Mutating a minibinder against an archaeal HEPN domain-containing protein

The binder covered a largely helical surface of its target, an archaeal HEPN domain-containing protein, where a tryptophan and several tyrosines lay among aliphatic, polar and basic side chains.

Target sequence: MDLIDWCISNKSGIRISEPNDNMCKSYMNMAEESIKILPNVSQSRIWTATVSYYIFYYSLYALMLKIGVKSEKHTCSLEFMKQFLVNFYSREEIKSISSAFSSRIDLQYYSDRPVDATAIQNSKRGCGDFYIKTKMIISKITEKQVRAIRAGLAERMHKTL

Starting binder, 63 residues: SREAARAQLSPGLTLSDLRGLIPMFKPAAEAGDDVDPNDEEAVRAFNDLMEALLEVYDEVEAQ

Predicted starting complex, target first:
Amino acid sequence: MDLIDWCISNKSGIRISEPNDNMCKSYMNMAEESIKILPNVSQSRIWTATVSYYIFYYSLYALMLKIGVKSEKHTCSLEFMKQFLVNFYSREEIKSISSAFSSRIDLQYYSDRPVDATAIQNSKRGCGDFYIKTKMIISKITEKQVRAIRAGLAERMHKTL
Amino acid sequence: SREAARAQLSPGLTLSDLRGLIPMFKPAAEAGDDVDPNDEEAVRAFNDLMEALLEVYDEVEAQ
């Protein structure tokens, strides 16, 4: 089973909702505020990885709310991006947020031991670029594009459910 | 541990900073998406981060 099909079948996975510009703006504001927090936690691997990841995730989720897609599972939000947002994000950008997710999870389950220090630095470096990229996508995405993405997801849901 | 998690927080964090950090742990506190609820060690580690954060928040707010 493709992961997106599991997400569609799961109650908490992924669903279509009304596009919500106000919530989109709220999540972009949370991403921006998190960018301001990042320097204040830079001496901590755990907090750096966490804040860096949430800059990525708040940005992604803001775009999802602009489109009218919700998920209560991070893995399903990431899979939605991989399958339905391929025309907006490069393979490298998708790898960046996926790596940041993995690093955050690994670090939180271990008291110490290096989670790859390079991965933490890559997350720290990439999260701001992802926010800027997503801000541009949100500003340029058309209603026609939103309808097409929503229709594509709805078609997939009919085949799965 | 909570003590270890707390030790990693900068003493210069503001209430604004702390208010921004708290939502990053809410899903886990609600039997979250990010933590396997059956992995007791992982749940405890995650809760230690939240508890440390809330403790610092209360101390800064009381000032």

Nothing was measured at the bench: all structures and effects on binding were computed. Each trial mutated the incumbent, meaning the best design so far, and mutations were carried forward only where stated.

1. Phenylalanine 25 to glutamine replaced a helix 2 ring that rested on target Trp47 and Thr50. The predicted effect on binding was unfavorable. The variant could not be placed reliably, perhaps because a polar amide was a poor partner for the tryptophan.

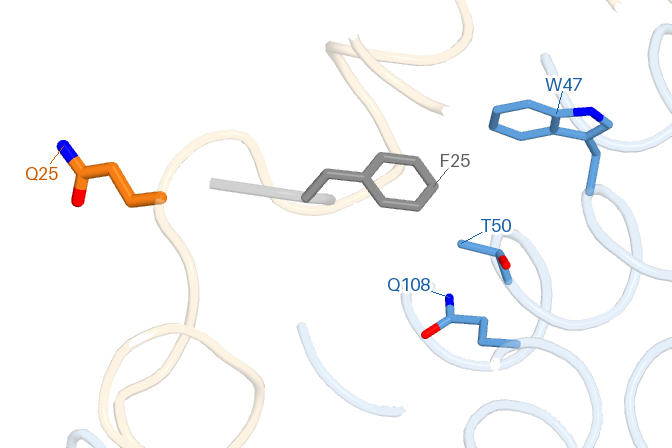
Phenylalanine 25 to glutamine, overlaid on the earlier pose, with the old side chain gray, the new orange, and target Trp47, Thr50 and Gln108 blue. Only one of the repeated predictions is pictured each time, with dashes for its possible hydrogen bonds; a bond that most other predictions lack is treated as absent in the text.

2. Glutamine 8 to arginine, in helix 1, came with alanine 45 to isoleucine, in helix 3. The glutamine had hydrogen-bonded to target Ser44 and touched Ile46; the alanine had grazed Gln108. The modelled interaction suffered. No dependable pose emerged to explain why.

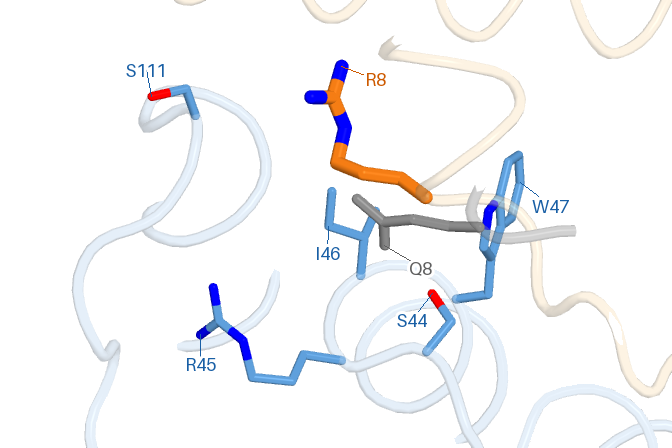
Glutamine 8 to arginine, overlaid on the earlier pose, near target Ser44 and Ile46.

3. Proline 27 to aspartate changed a helix 2 residue with no lasting target contact. It was predicted to help binding greatly and entered the incumbent. The aspartate hydrogen-bonded to target Tyr54 and His74, while binder Ala28, Ala31 and Asp33 gained bonds to target Tyr54, Lys73 and Thr75, respectively. The carboxylate, a good hydrogen-bond acceptor, probably anchored this whole stretch.

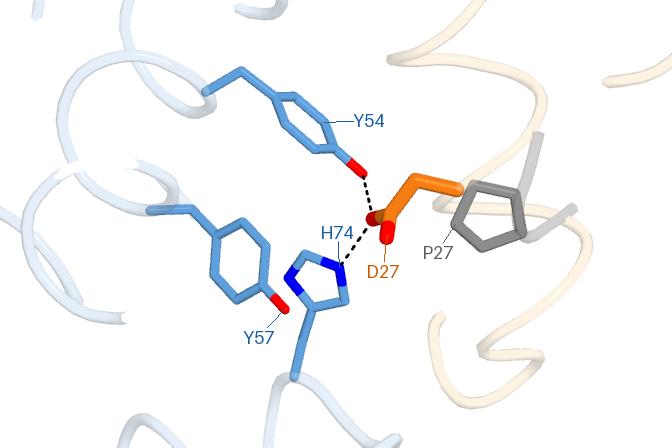
Proline 27 to aspartate, with target Tyr54, Tyr57 and His74.

4. Aspartate 33 to tryptophan altered a loop residue that touched target Lys73 and hydrogen-bonded to His74 and Thr75. It was predicted to be highly detrimental to binding. The tryptophan lay against target Tyr109 instead, and binder Ala28 and Ala31 lost their backbone bonds. A bulky ring apparently could not replace a small acceptor beside the target's backbone.

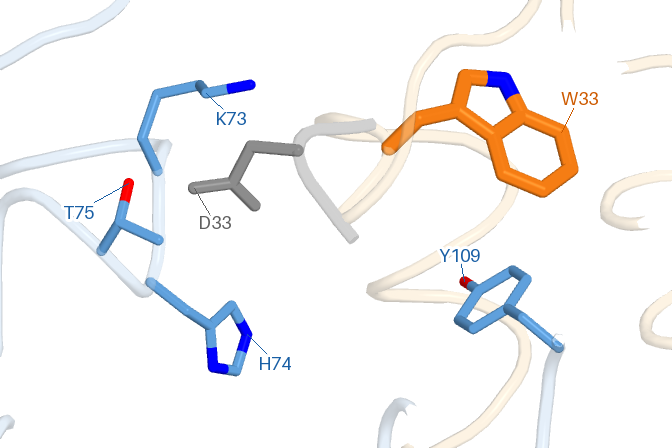
Aspartate 33 to tryptophan, with target Lys73, His74, Thr75 and Tyr109.

5. Aspartate 34 to leucine and valine 35 to tryptophan changed the same loop. The aspartate had formed a salt bridge with target Arg104 and a hydrogen bond with Tyr109; the valine had touched Tyr109 and Tyr110. The prediction placed the pair below the incumbent. Leucine met target His74, Phe101 and Arg104, and tryptophan kept only Tyr109. Losing the charge pair may have contributed.

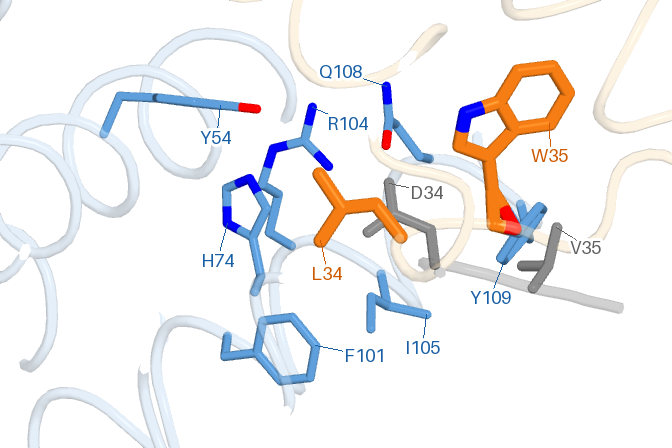
Aspartate 34 to leucine and valine 35 to tryptophan, with target His74, Phe101, Arg104 and Tyr109.

6. Methionine 24 to phenylalanine accompanied aspartate 27 to leucine in helix 2. The methionine had nestled against target Thr50, Val51, Tyr54 and Tyr58, while the aspartate bonded to Tyr54 and His74. The computed verdict was strongly unfavorable. The binder shifted, with phenylalanine against target Ser34, Ile37 and Val51, and leucine against Tyr54 and Tyr58. Either the rigid ring or the missing carboxylate could have been responsible.

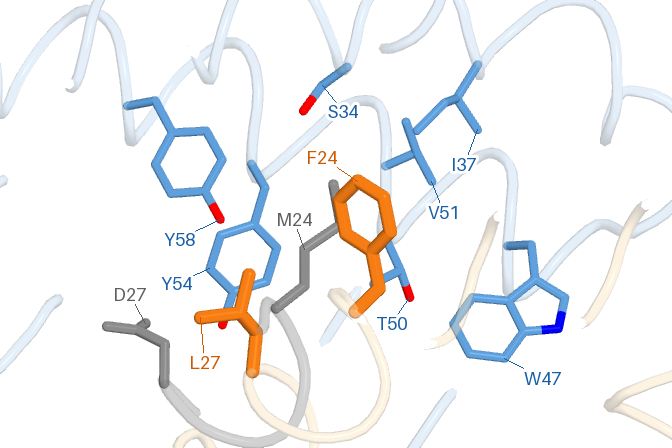
Methionine 24 to phenylalanine and aspartate 27 to leucine, with target Ser34, Ile37, Val51, Tyr54 and Tyr58.

7. Phenylalanine 46 to leucine removed a helix 3 ring lying against target Gln108 and Tyr109. The predicted interaction suffered. Leucine retained only Tyr109, and several contacts elsewhere disappeared, suggesting that the ring helped seat the binder.

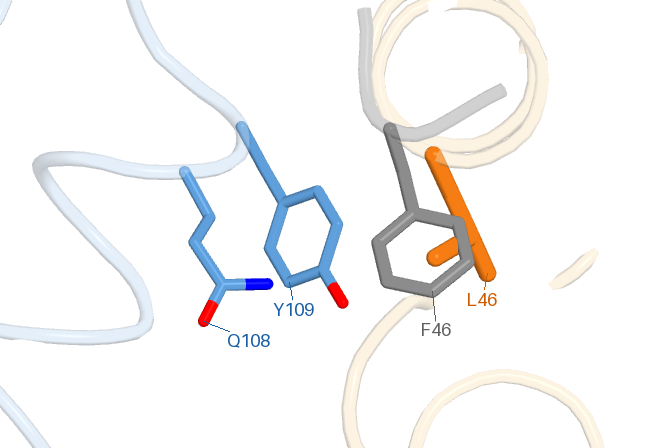
Phenylalanine 46 to leucine, with target Gln108 and Tyr109.

8. Proline 23 to alanine and alanine 29 to glycine changed helix 2, where the proline had brushed target Tyr58 and the alanine had no steady partner. Together they helped predicted binding, and both were kept. Neither gained a contact, and some packing elsewhere was lost, so the contacts did not explain the improvement.

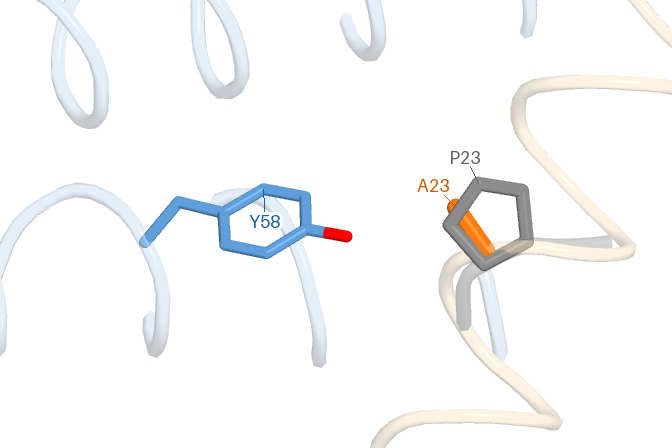
Proline 23 to alanine, with target Tyr58.

9. Leucine 21 to aspartate, in helix 2, was paired with glutamate 41 to proline, in helix 3. The leucine had leaned on target Trp47; the glutamate had scarcely reached Ser111. The pair was predicted to be severely detrimental, and no reliable pose resulted. Burying a charge beside tryptophan was a plausible cost, though proline might also have disturbed its helix.

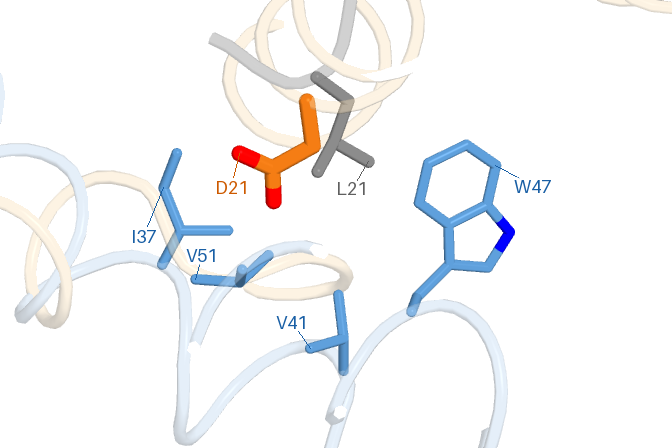
Leucine 21 to aspartate, overlaid on the earlier pose, near target Ile37, Val41, Trp47 and Val51.

10. Serine 10 to aspartate and glycine 32 to proline altered loop residues at the interface's edge, the serine skimming target Asn40 and Gln43, the glycine Lys73. Modelling placed the variant far below the incumbent. Aspartate grazed Gln43, proline had no steady contact, and binder Ala31 lost its bond to target Lys73. Proline may have prevented a backbone shape that glycine allowed.

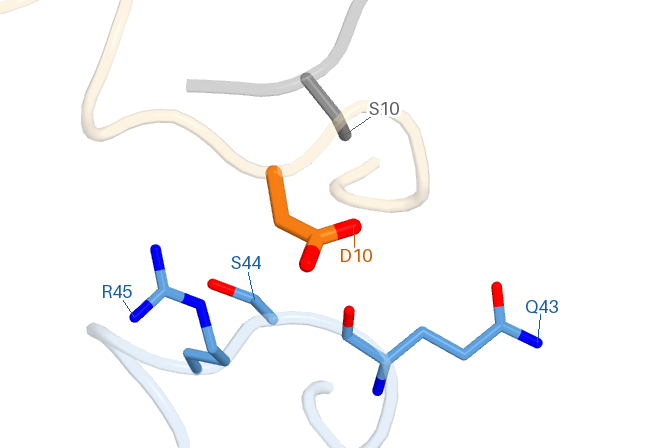
Serine 10 to aspartate, with the old binder overlaid on the new pose, near target Gln43, Ser44 and Arg45.

11. Alanine 45 to valine and leucine 53 to isoleucine changed helix 3 residues touching target Tyr109 and Trp47, respectively. The predicted effect was neutral, and the incumbent stayed. Both kept their partners, consistent with modest exchanges among nonpolar side chains.

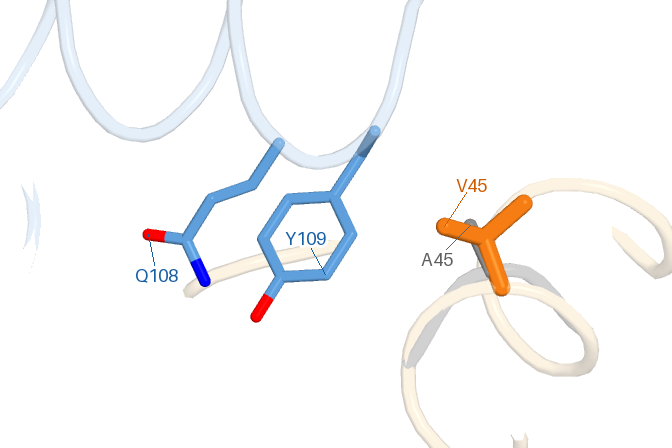
Alanine 45 to valine, with target Gln108 and Tyr109.

12. Phenylalanine 25 to methionine came with alanine 45 to asparagine. The ring had contacted target Trp47 and Gln108, and the alanine Tyr109. The modelled interaction benefited, and both mutations joined the incumbent. Methionine preserved the ring's contacts, while asparagine added a hydrogen bond to the Tyr109 backbone. That bond, more flexible nonpolar packing, or both could have supplied the gain.

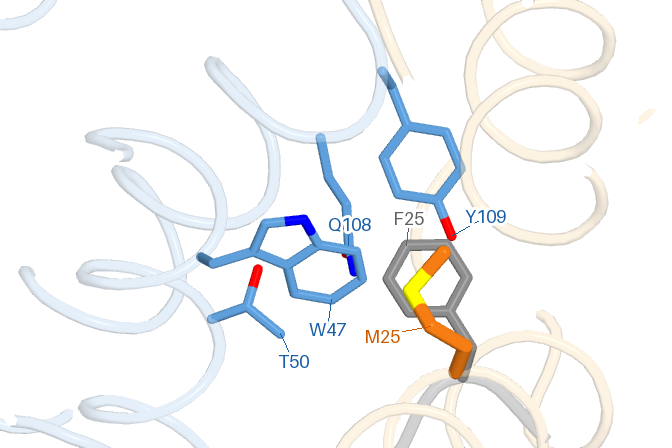
Phenylalanine 25 to methionine, with target Trp47, Thr50, Gln108 and Tyr109.

13. Phenylalanine 46 to isoleucine replaced a ring that by then touched only target Tyr109. It hurt predicted binding. Isoleucine reached both Gln108 and Tyr109, but binder Asp33 traded contacts with target Lys73 and His74 for others around Arg104. As with leucine, a smaller side chain here seemed to unsettle contacts elsewhere.

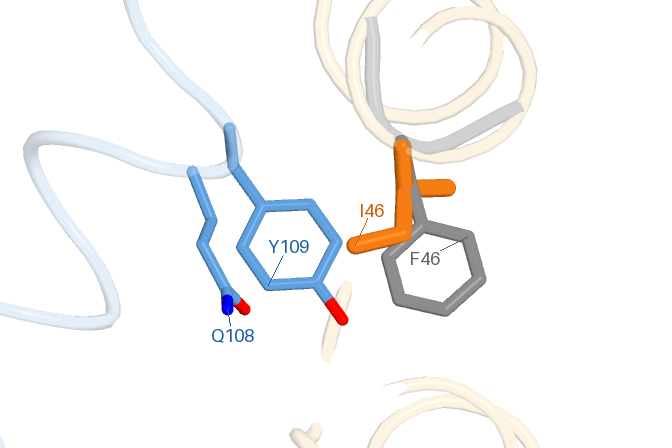
Phenylalanine 46 to isoleucine, with target Gln108 and Tyr109.

14. Leucine 9 to glutamine accompanied alanine 23 to glutamate. The loop leucine had rested on target Trp47, and the alanine had brushed Tyr58. The combination was predicted to be very detrimental. Glutamine hardly reached Trp47 and glutamate found no steady partner, so reduced nonpolar cover of the tryptophan was a possible cause.

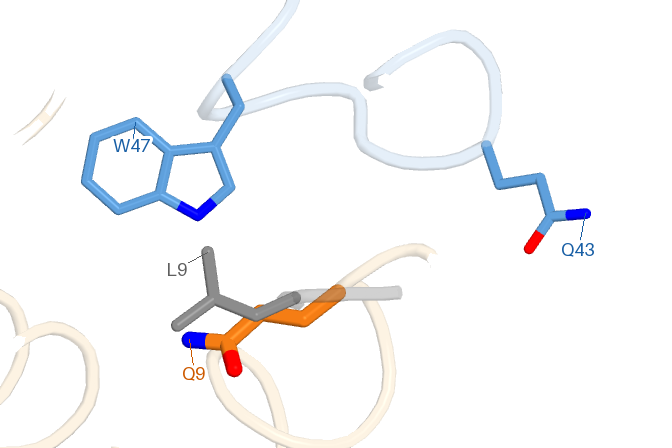
Leucine 9 to glutamine, with target Gln43 and Trp47.

15. Alanine 42 to valine enlarged a helix 3 residue facing target Tyr109 and Tyr110. The prediction put it level with the incumbent, and it was not kept. Valine touched both tyrosines, and gains and losses elsewhere may have cancelled.

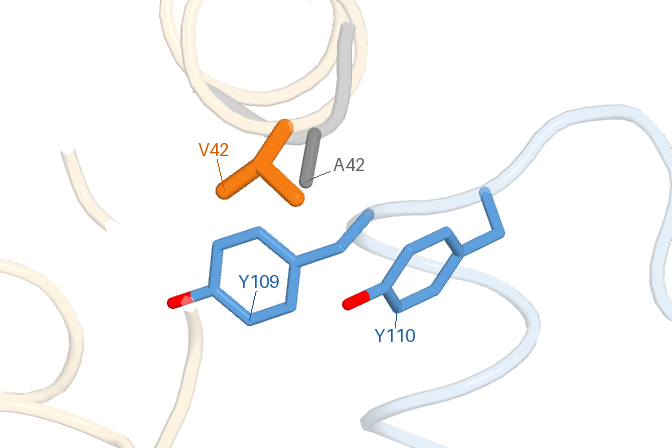
Alanine 42 to valine, with target Tyr109 and Tyr110.

16. Leucine 13 to threonine and valine 35 to tryptophan changed two loops. The leucine had contacted target Asn40, and the valine Tyr109 and Tyr110. The computed effect was strongly unfavorable. Threonine only grazed Asn40; tryptophan hydrogen-bonded to Tyr109, but binder Asp34 and Asp39 lost their bonds to the two tyrosines. The large ring may have crowded its loop, although it was never tried alone.

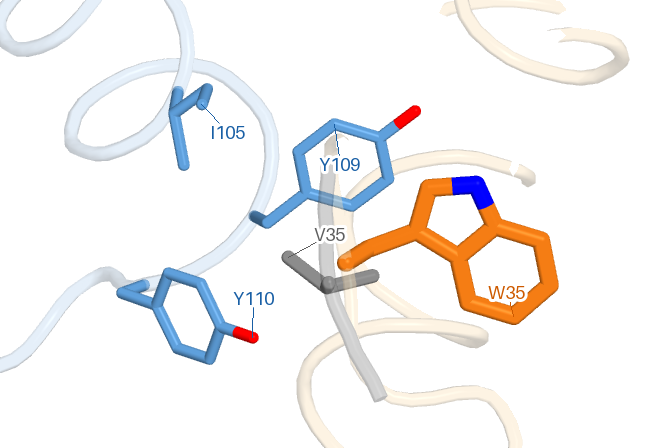
Valine 35 to tryptophan, with target Ile105, Tyr109 and Tyr110.

The best design came from trial 12 and was predicted to bind far better than the start. It carried proline 23 to alanine, phenylalanine 25 to methionine, proline 27 to aspartate, alanine 29 to glycine and alanine 45 to asparagine.

Final sequence: SREAARAQLSPGLTLSDLRGLIAMMKDAGEAGDDVDPNDEEAVRNFNDLMEALLEVYDEVEAQ

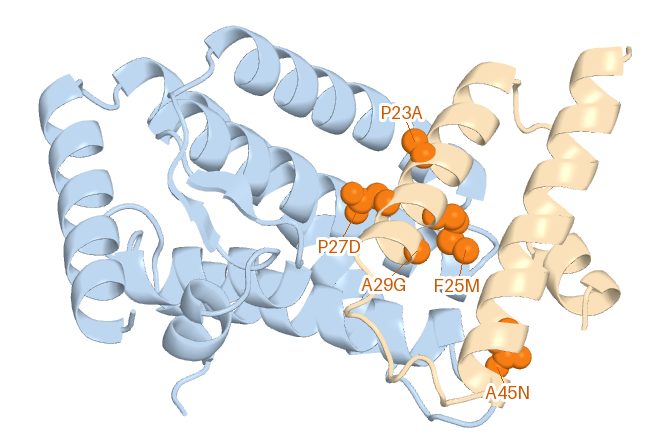
The final complex, with the target pale blue, the binder pale orange and the mutated side chains as orange spheres.

For this target, the predictions most clearly favored small hydrogen-bond acceptors at binder positions 27 and 33, where aspartates engaged target Tyr54, His74 and Thr75. They also favored the aromatic binder Phe46 against target Tyr109, and a nonpolar residue at binder position 25 against target Trp47. Paired mutations gave less direct support to binder Leu9 and Leu21 around that tryptophan, flexible Met24 beside target Tyr54, acidic binder Asp34 opposite target Arg104, and binder Asn45 bonding to the target's backbone.

Modest nonpolar exchanges at binder positions 42, 45 and 53 were tolerated. The predictions disfavored designs with polar replacements facing target Trp47, smaller aliphatic residues at binder position 46, or tryptophan or proline substitutions in the binder loop spanning positions 32 to 35.